The target was the endoribonuclease YbeY from Frankia alni. Its binding site combined helices, loops and the face of a β-sheet.

Target sequence: MAVFVANESGANDVDEVRLTALARFVLDAMKVNPLAELSVMLVEEKAMADLHVRYMGEEGPTDVLSFAQDDAFDASWSESVDDDPTTLLGDVVLCPDVARRQAEQAGHSHERELHLLCTHGILHLLGYDHAEPDEEREMWKIQNKLLASWDTAVKAAGGKRPAGGADGADGAGEPGPTAAR

Starting nanobody (VHH): EVQLVESGGGLVQPGGSLTLSCAASGFSVSLASLAWYRQAPGKKRELVAGIRMNGRIAYMDSVKGRFTISRDNAKNSVYLQMNSLRAEDTAVYYCATQGYIDGRLETVWGQGTLVTVSS

Co-folded model of the target and the binder:
């Protein structure tokens, strides 16, 4: 699986290698097509606020936005690229500055918050939704299970686990109140 | 307010080249998805080339290798370099993006620029 992380945020306190590994772990645990590609973009607050207004009509920055493949113009616009047989899942856009503030409020690390938000963004690209309270609770359950599995895998590997081998999203043990806005 | 203005169309001989420009205002092209569409007389509007916010580019099969889409953040513009033009490329070319208008996410179109490939 190909995960591309681009840091346009100016933040230098983000372990992009571990973020990449987390994203691969989530995709594998969710049984996503091995040929899938994911783009993860780290942006500054101004850029996030611009995206937030432009695509959601809401003022101010947010913590995560997801943009699915075929989201804007035509469901088929990438299908004519025969030289690139990969399936683009979409873009997950994160704002490290917003995540840092949320992590402080939640009482966990900045990296934990980024991993939580990235997992949340990937689940959105996979078609999970939280338009209703029941859907939102299910999404958080899956999210928490994935993060718990990630934590276990990282401890077992001393922080070097590549993707693969995680259980599916059959539920985590505890709710996470710090996901998305 | 999101606006797109195309320019650079004209009359060109088969095998010739043109560069189309799409000047954007009201948003930054640096983190935007933009595309070129074209519409020939009597035909449906079709996607020609697109560039995603992450920089990923796609082309329709018939223009691949001949057309190049690019983005210039300093000029807030997107370009379509068209080489080896054919009669079949004759169309009005439109630049497009998405933006939130009147409570909804809408596709925003420019006015279009005519490209005529004729001997």
């Amino acid at each position: 699986m190909a995960v591309f992380v681009a840091n346009e945020s100016g933040a230098n306190d983000v372990d992009e290698v571990r973020l990449t590994a987390l994203a691969r772990f989530v995709l594998d645990a969710m049984k996503v097509n091995p040929l899938a590609e994911l783009s993860v973009m780290l942006v500054e607050e101004k850029a996030m606020a611009d995206l937030h207004v432009r695509y959601m009509g809401e003022e101010g920055p947010t913590d995560v936005l997801s943009f699915a493949q075929d989201d804007a113009f035509d469901a088929s616009w990438s299908e004519s690229v025969d030289d690139d047989p990969t399936t683009l899942l979409g873009d997950v856009v994160l704002c490290p500055d917003v995540a840092r503030r949320q992590a402080e409020q939640a009482g966990h690390s900045h990296e934990r918050e980024l991993h939580l938000l990235c997992t949340h963004g990937i689940l959105h690209l996979l078609g999970y939704d939280h338009a209703e309270p029941d859907e939102e609770r299910e999404m958080w359950k899956i999210q928490n299970k994935l993060l718990a599995s990630w934590d276990t895998a990282v401890k077992a590997a001393g922080g070097k686990r590549p993707a693969g081998g995680a259980d599916g999203a059959d539920g985590a043990g505890e709710p996470g109140p710090t996901a998305a806005r | 307010e999101v606006q797109l203005v195309e320019s650079g169309g004209g009359l060109v001989q088969p095998g010739g080249s043109l560069t189309l420009s799409c000047a954007a205002s009201g948003f930054s092209v640096s983190l935007a998805s933009l595309a070129w569409y074209r519409q020939a007389p009597g035909k449906k509007r079709e996607l020609v080339a697109g560039i995603r916010m992450n920089g990923r580019i796609a082309y329709m099969d018939s223009v691949k290798g001949r057309f190049t889409i690019s983005r210039d953040n300093a000029k807030n513009s997107v370009y379509l370099q068209m080489n080896s033009l054919r009669a079949e490329d004759t169309a009005v070319y439109y630049c497009a993006t998405q933006g939130y208008i009147d409570g909804r996410l809408e596709t925003v179109w420019g006015q279009g620029t005519l490209v005529t490939v004729s001997s």

Residues are numbered sequentially along each chain, not by an antibody scheme. Every structure and binding outcome described here was computed rather than measured.

In the starting model, binder CDR2 lay against target M41, F67 and D91, CDR1 and CDR3 met target R54 and Y55, and several binder residues surrounded target F73. Each mutant was made from and compared with the reference, the best design up to that point.

## Mutant 1

F27→A/L105→E was strongly disfavored by the calculation. Binder F27 had rested on target R54, and binder L105 on target Y55. The mutant could not be placed reliably; lost nonpolar packing is a plausible cause, but the two mutations were not separated.

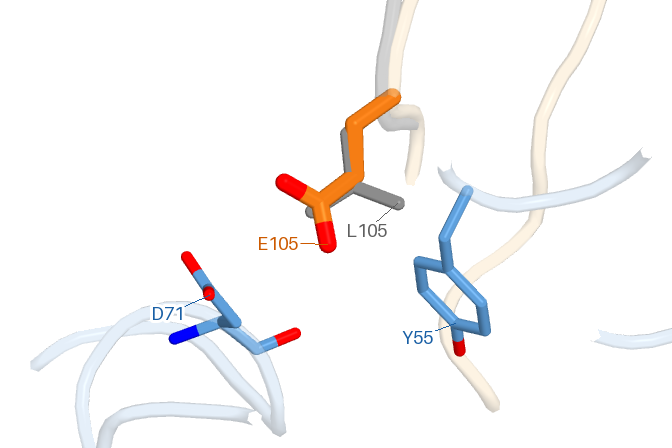
L105→E near target Y55 and D71, with the old binder laid onto the new pose (old side chain gray, new orange, target residues blue). Dashes in these pictures mark polar contacts in a single prediction; a bond that most other predictions lack is treated as absent in the text.

## Mutant 2

With R52→Y/G99→D/T107→I, predicted binding was weaker. Binder R52 had formed a salt bridge with target D91 and hydrogen-bonded to the target backbone, whereas tyrosine kept only the packing on target L88. The pose shifted, and new contacts from binder D99 to target R54 and binder I107 to target F73 apparently did not compensate.

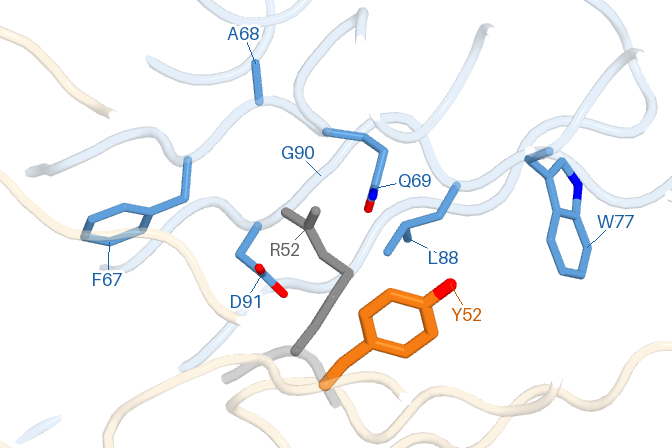
R52→Y among target F67, A68, W77, L88 and D91.

## Mutant 3

V29→I/Y100→L/I101→V left computed binding about the same. Binder positions 29 and 101 had no lasting target contact before or after. Leucine at 100 packed on target R54, perhaps offsetting the loss of a backbone hydrogen bond there and of packing on target M56 and G57.

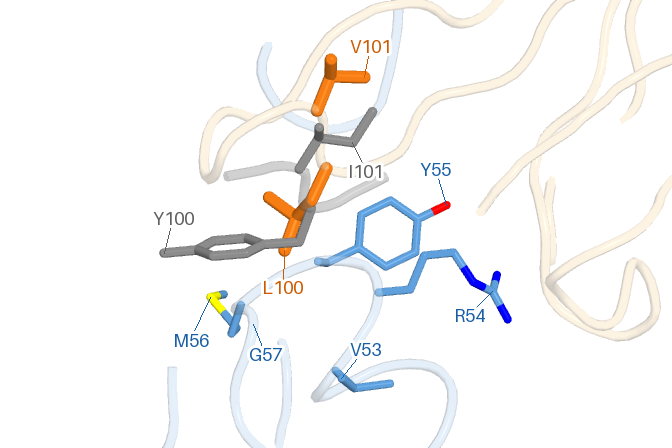
Y100→L/I101→V with target V53 through G57.

## Mutant 4

The predicted effect of N54→G was neutral. The asparagine's hydrogen bonds to target S39 and D91 disappeared, while binder R52 and M53 picked up contacts nearby, suggesting that this side chain was dispensable.

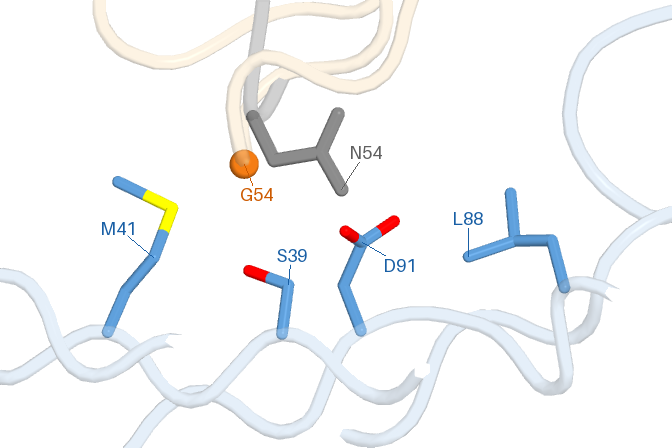
N54→G near target S39, M41 and D91.

## Mutant 5

S33→I made little difference to predicted binding. Isoleucine kept serine's contact with target F73, added packing on target Y55 and A72, and hydrogen-bonded to Y55 through its backbone. Binder M53 meanwhile left target Y55, so one contact may simply have replaced another.

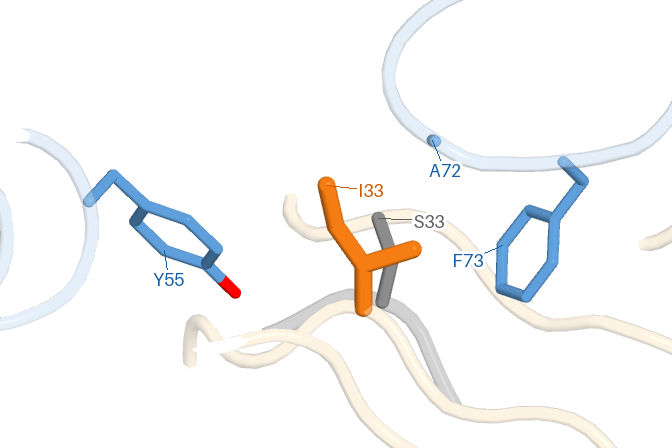
S33→I beside target Y55, A72 and F73.

## Mutant 6

L31→Y/G50→L/M53→I was predicted to impair binding. Binder Y31 hydrogen-bonded to target E8 and packed more extensively than leucine, binder L50 reached target F73, and binder I53 kept methionine's partners. Losses elsewhere may have mattered more: binder F27 left target R54, and binder R52 lost its salt bridge to target D91.

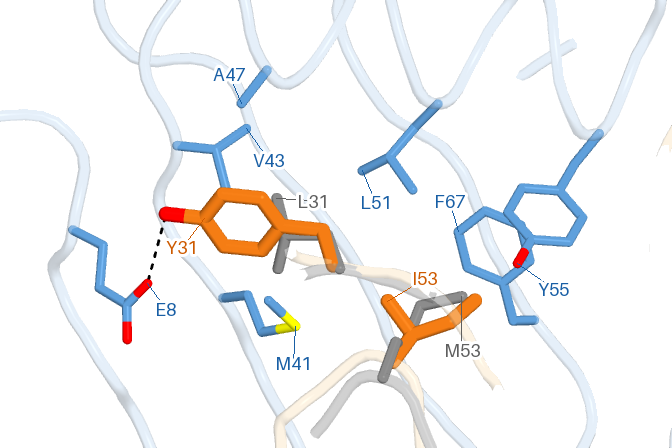
L31→Y/M53→I with target E8, M41, L51, Y55 and F67.

## Mutant 7

Computed binding was essentially unchanged by M53→F. The ring stayed on target M41 and F67 and exchanged target Y55 for L51, D91 and V93. This largely hydrophobic patch seemed to accept extra bulk without rewarding it.

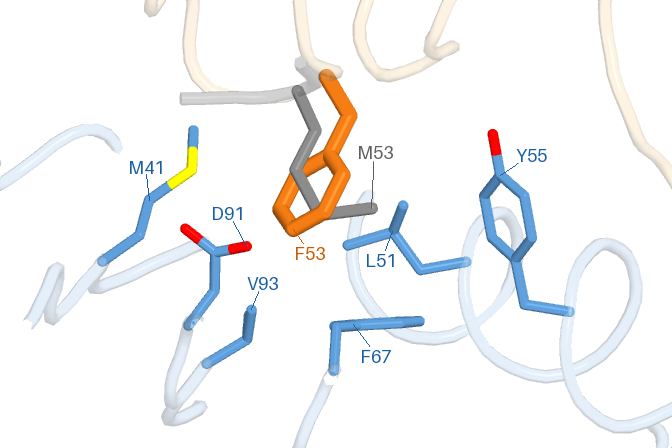
M53→F among target M41, L51, Y55, F67 and V93.

## Mutant 8

Q98→E was slightly favored by the calculation and became the reference. Both side chains lay against target F73, which binder T107 now also touched, and binder M53 reached target D91. These contacts did not explain why a negative charge should help.

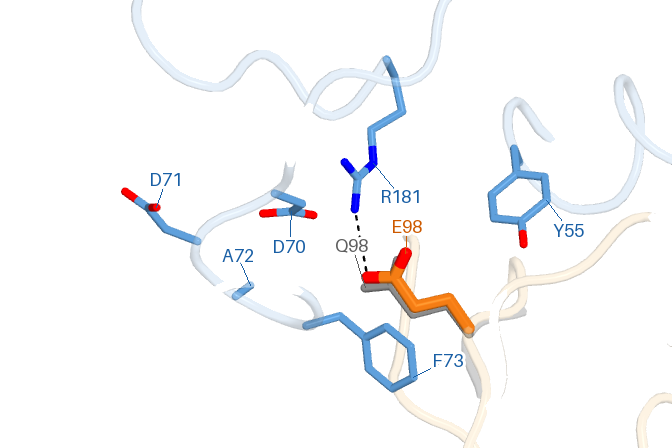
Q98→E near target Y55, A72, F73 and R181.

## Mutant 9

T107→D sent computed binding sharply down. Threonine had packed on target F73, and with aspartate no dependable pose emerged. A carboxylate is probably a poor fit beside that ring and the acidic target residues D70, D71 and D74.

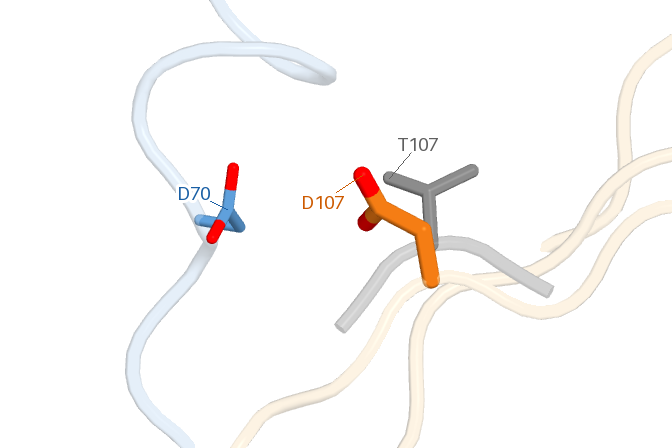
T107→D near target D70, with the old binder laid onto the new pose.

## Mutant 10

For G50→W/L105→E/T107→F, the predicted effect was strongly negative. Binder L105 and T107 had contacted target Y55 and F73, respectively, and binder G50 had grazed target W77. The new pose was too uncertain to interpret. L105→E, shared with mutant 1, was a suspect but was not isolated.

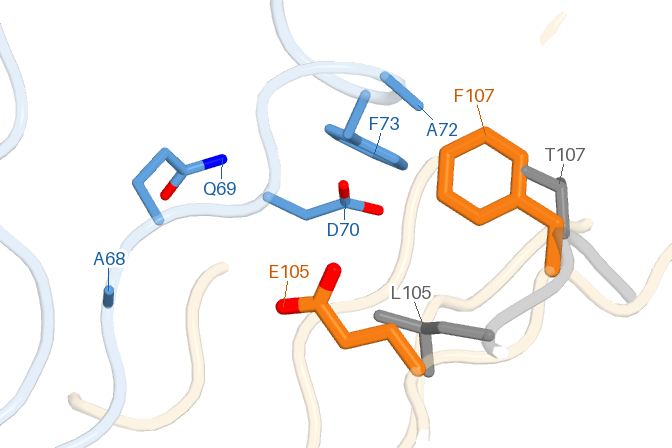
L105→E/T107→F near target D70, A72 and F73, with the old binder laid onto the new pose.

## Mutant 11

R52→Y/M53→L was disfavored by the calculation. Binder L53 stayed on target M41 and F67, but the pose shifted. Binder Y52 met target Q69, A72 and F73 in place of arginine's salt bridges to target D74 and D91, and binder R56 lost its bridge to target E37. Losing these charge pairs may have been the cost.

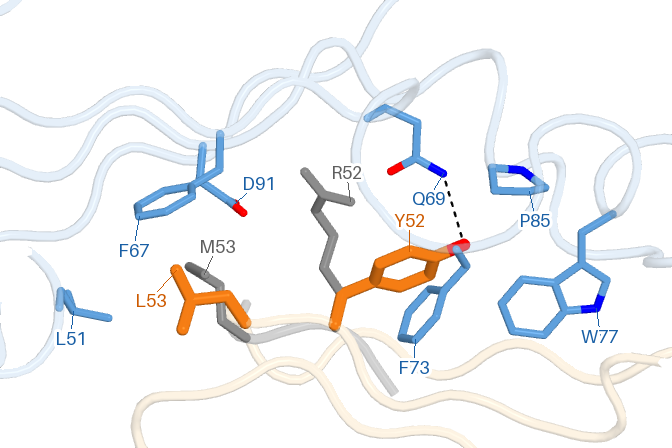
R52→Y/M53→L with target F67, Q69, F73 and D91.

## Mutant 12

G50→W/M53→W/R56→H weakened predicted binding. Binder W50 packed on target F73 and W77, and binder W53 covered the patch around target M41 and F67. Histidine, however, gave up arginine's salt bridge to target E37 and most of its contact with target L88, which the added aromatic bulk apparently could not replace.

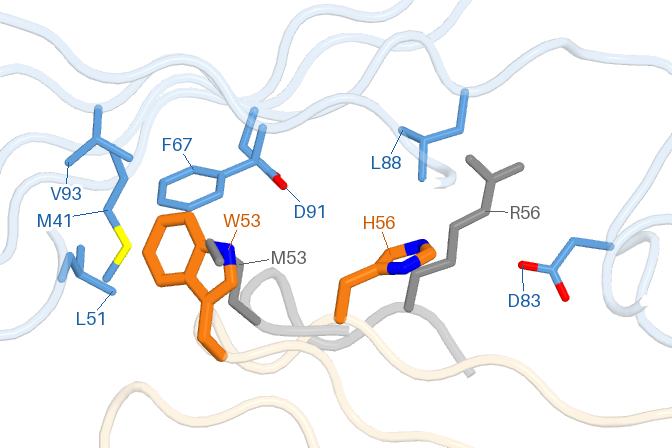
M53→W/R56→H with target M41, F67, D83 and L88.

## Mutant 13

L34→M was predicted to impair binding severely. Leucine had only brushed target F73 and W77, yet the mutant gave no credible complex. This position normally points into the nanobody core, so the effect may have been indirect.

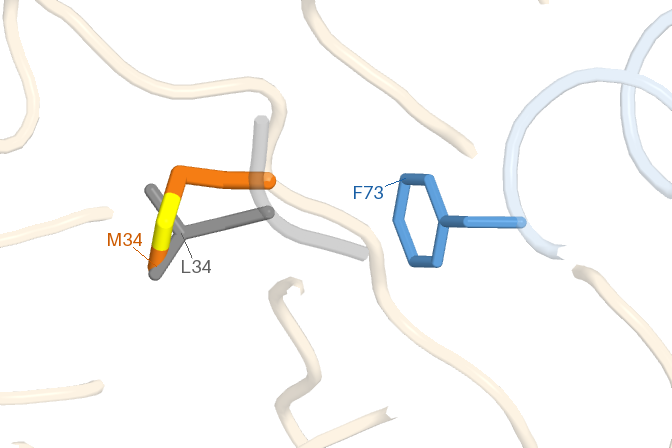
L34→M near target F73.

## Mutant 14

With D102→G/E106→Q, computed binding fell steeply. Neither CDR3 residue had held a steady target contact, so the contacts did not explain why the pose became unreliable. An altered loop conformation is one possibility.

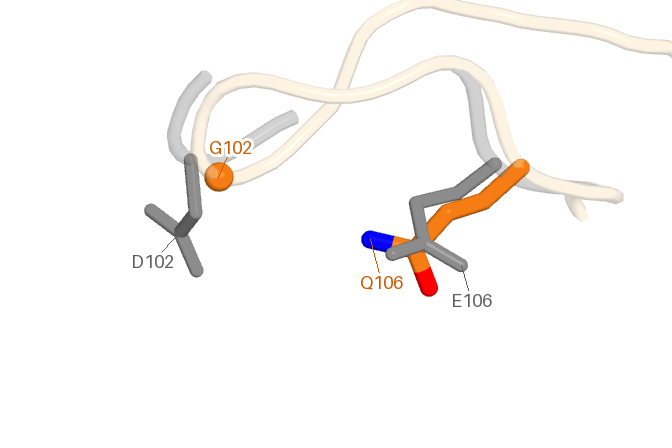
D102→G/E106→Q, with no target residue close enough to draw.

## Mutant 15

M53→L/G99→D strengthened predicted binding and joined E98 in the reference. Leucine kept target M41 and F67 and traded target Y55 and D91 for L51. Aspartate formed a salt bridge with target R54, which glycine had scarcely reached. That charge pair was a plausible source of the gain, though neither mutation was tested alone.

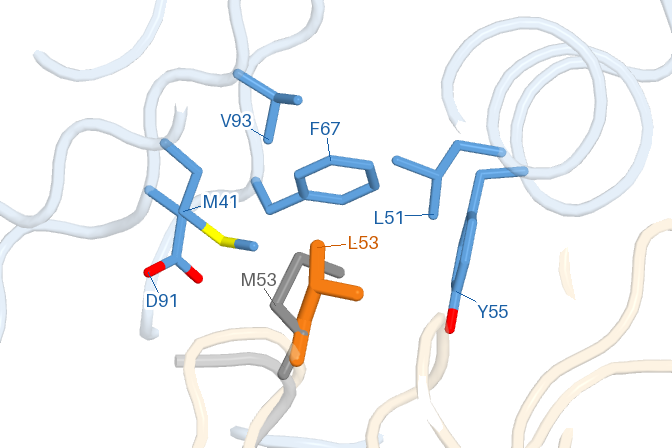
M53→L among target M41, L51, Y55 and F67.

## Mutant 16

The predicted effect of S33→Y/R52→Y was slightly positive, and both were carried forward. Binder Y52 lost the salt bridge to target D91 but kept contacts with target Q69, W77 and L88. Binder Y33 added packing on target Y55, F67 and A72 and hydrogen-bonded to target D91, perhaps supplying compensation that the earlier R52→Y mutants lacked.

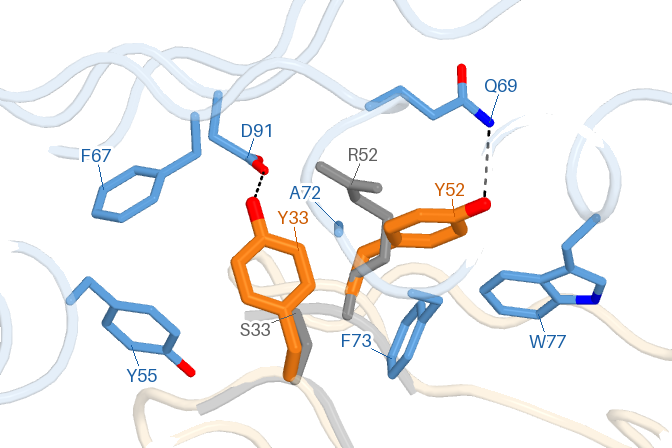
S33→Y/R52→Y with target Y55, Q69, F73, W77 and D91.

## Mutant 17

Computed binding went up with Y33→A/N54→G/A58→V, which became the reference. Binder A33 kept only the backbone hydrogen bond to target Y55, and binder V58 held target W77 but lost V81. Binder G54 exchanged contacts with target S39 and M41 for a backbone hydrogen bond to target D91. Smaller residues at 33 and 54 may have let the loops settle, although N54→G alone had been neutral in the starting design.

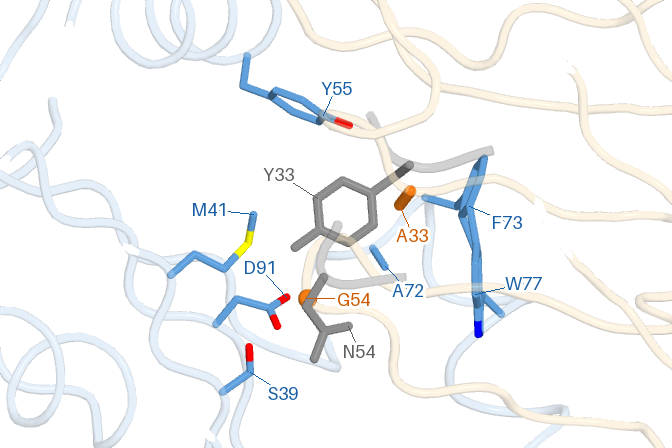
Y33→A/N54→G with target S39, M41, Y55, F73 and D91.

## Mutant 18

T107→I was predicted to improve binding slightly and was kept. Isoleucine retained the packing on target F73 and extended it to target D74. Together with the aspartate result, this suggested a preference for an uncharged, branched side chain here.

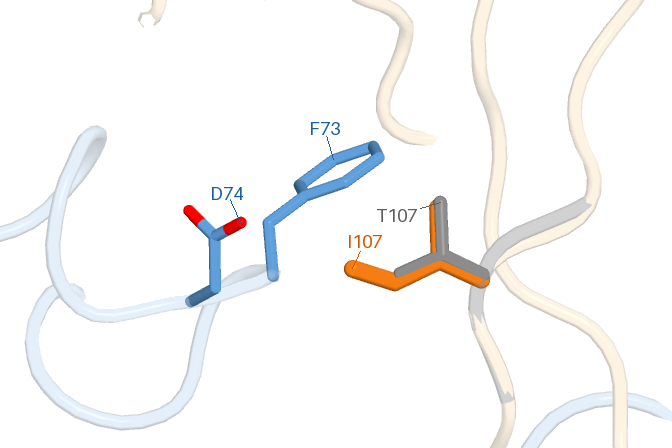
T107→I beside target F73 and D74.

## The resulting design

Mutant 18 was the best design overall, with a confidently modelled interface and far stronger predicted binding than the start. It carried S33→A/R52→Y/M53→L/N54→G/A58→V/Q98→E/G99→D/T107→I.

Final sequence: EVQLVESGGGLVQPGGSLTLSCAASGFSVSLAALAWYRQAPGKKRELVAGIYLGGRIVYMDSVKGRFTISRDNAKNSVYLQMNSLRAEDTAVYYCATEDYIDGRLEIVWGQGTLVTVSS

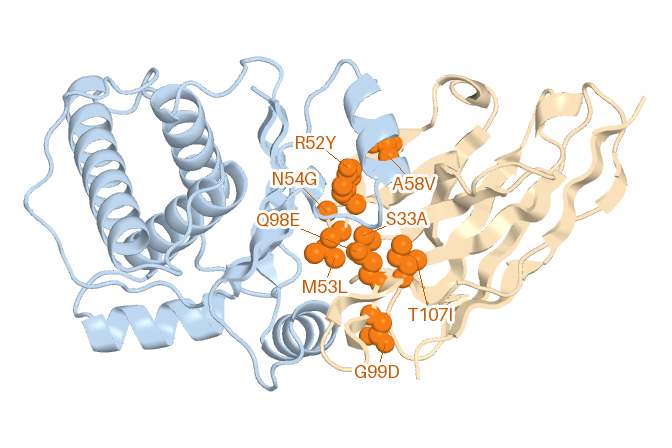
The final complex, with the target pale blue, the binder pale orange and side chains that differ from the start as orange spheres.

## What the predictions favored

Around target R54 and Y55, the predictions favored a binder with nonpolar packing from F27 and L105, an acidic residue at 99, and backbone hydrogen bonds from positions 31, 33 and 100. Target F73 and W77 were covered by binder A35, L47, V58, A96, E98 and I107; only E98 and I107 were shown to help individually, each slightly. In CDR2, the favored arrangement put binder L53 on target M41, L51 and F67, glycine at 54 against target D91, and arginine at 56 opposite target E37. Tyrosine at binder 52 was favored only alongside a change at 33.

The calculations argued against aspartate at binder 107, methionine at 34, the D102→G/E106→Q pair and, less certainly, glutamate at 105. Mutants with bulkier residues at binder 31, 50 or 53 made new contacts but brought no predicted gain.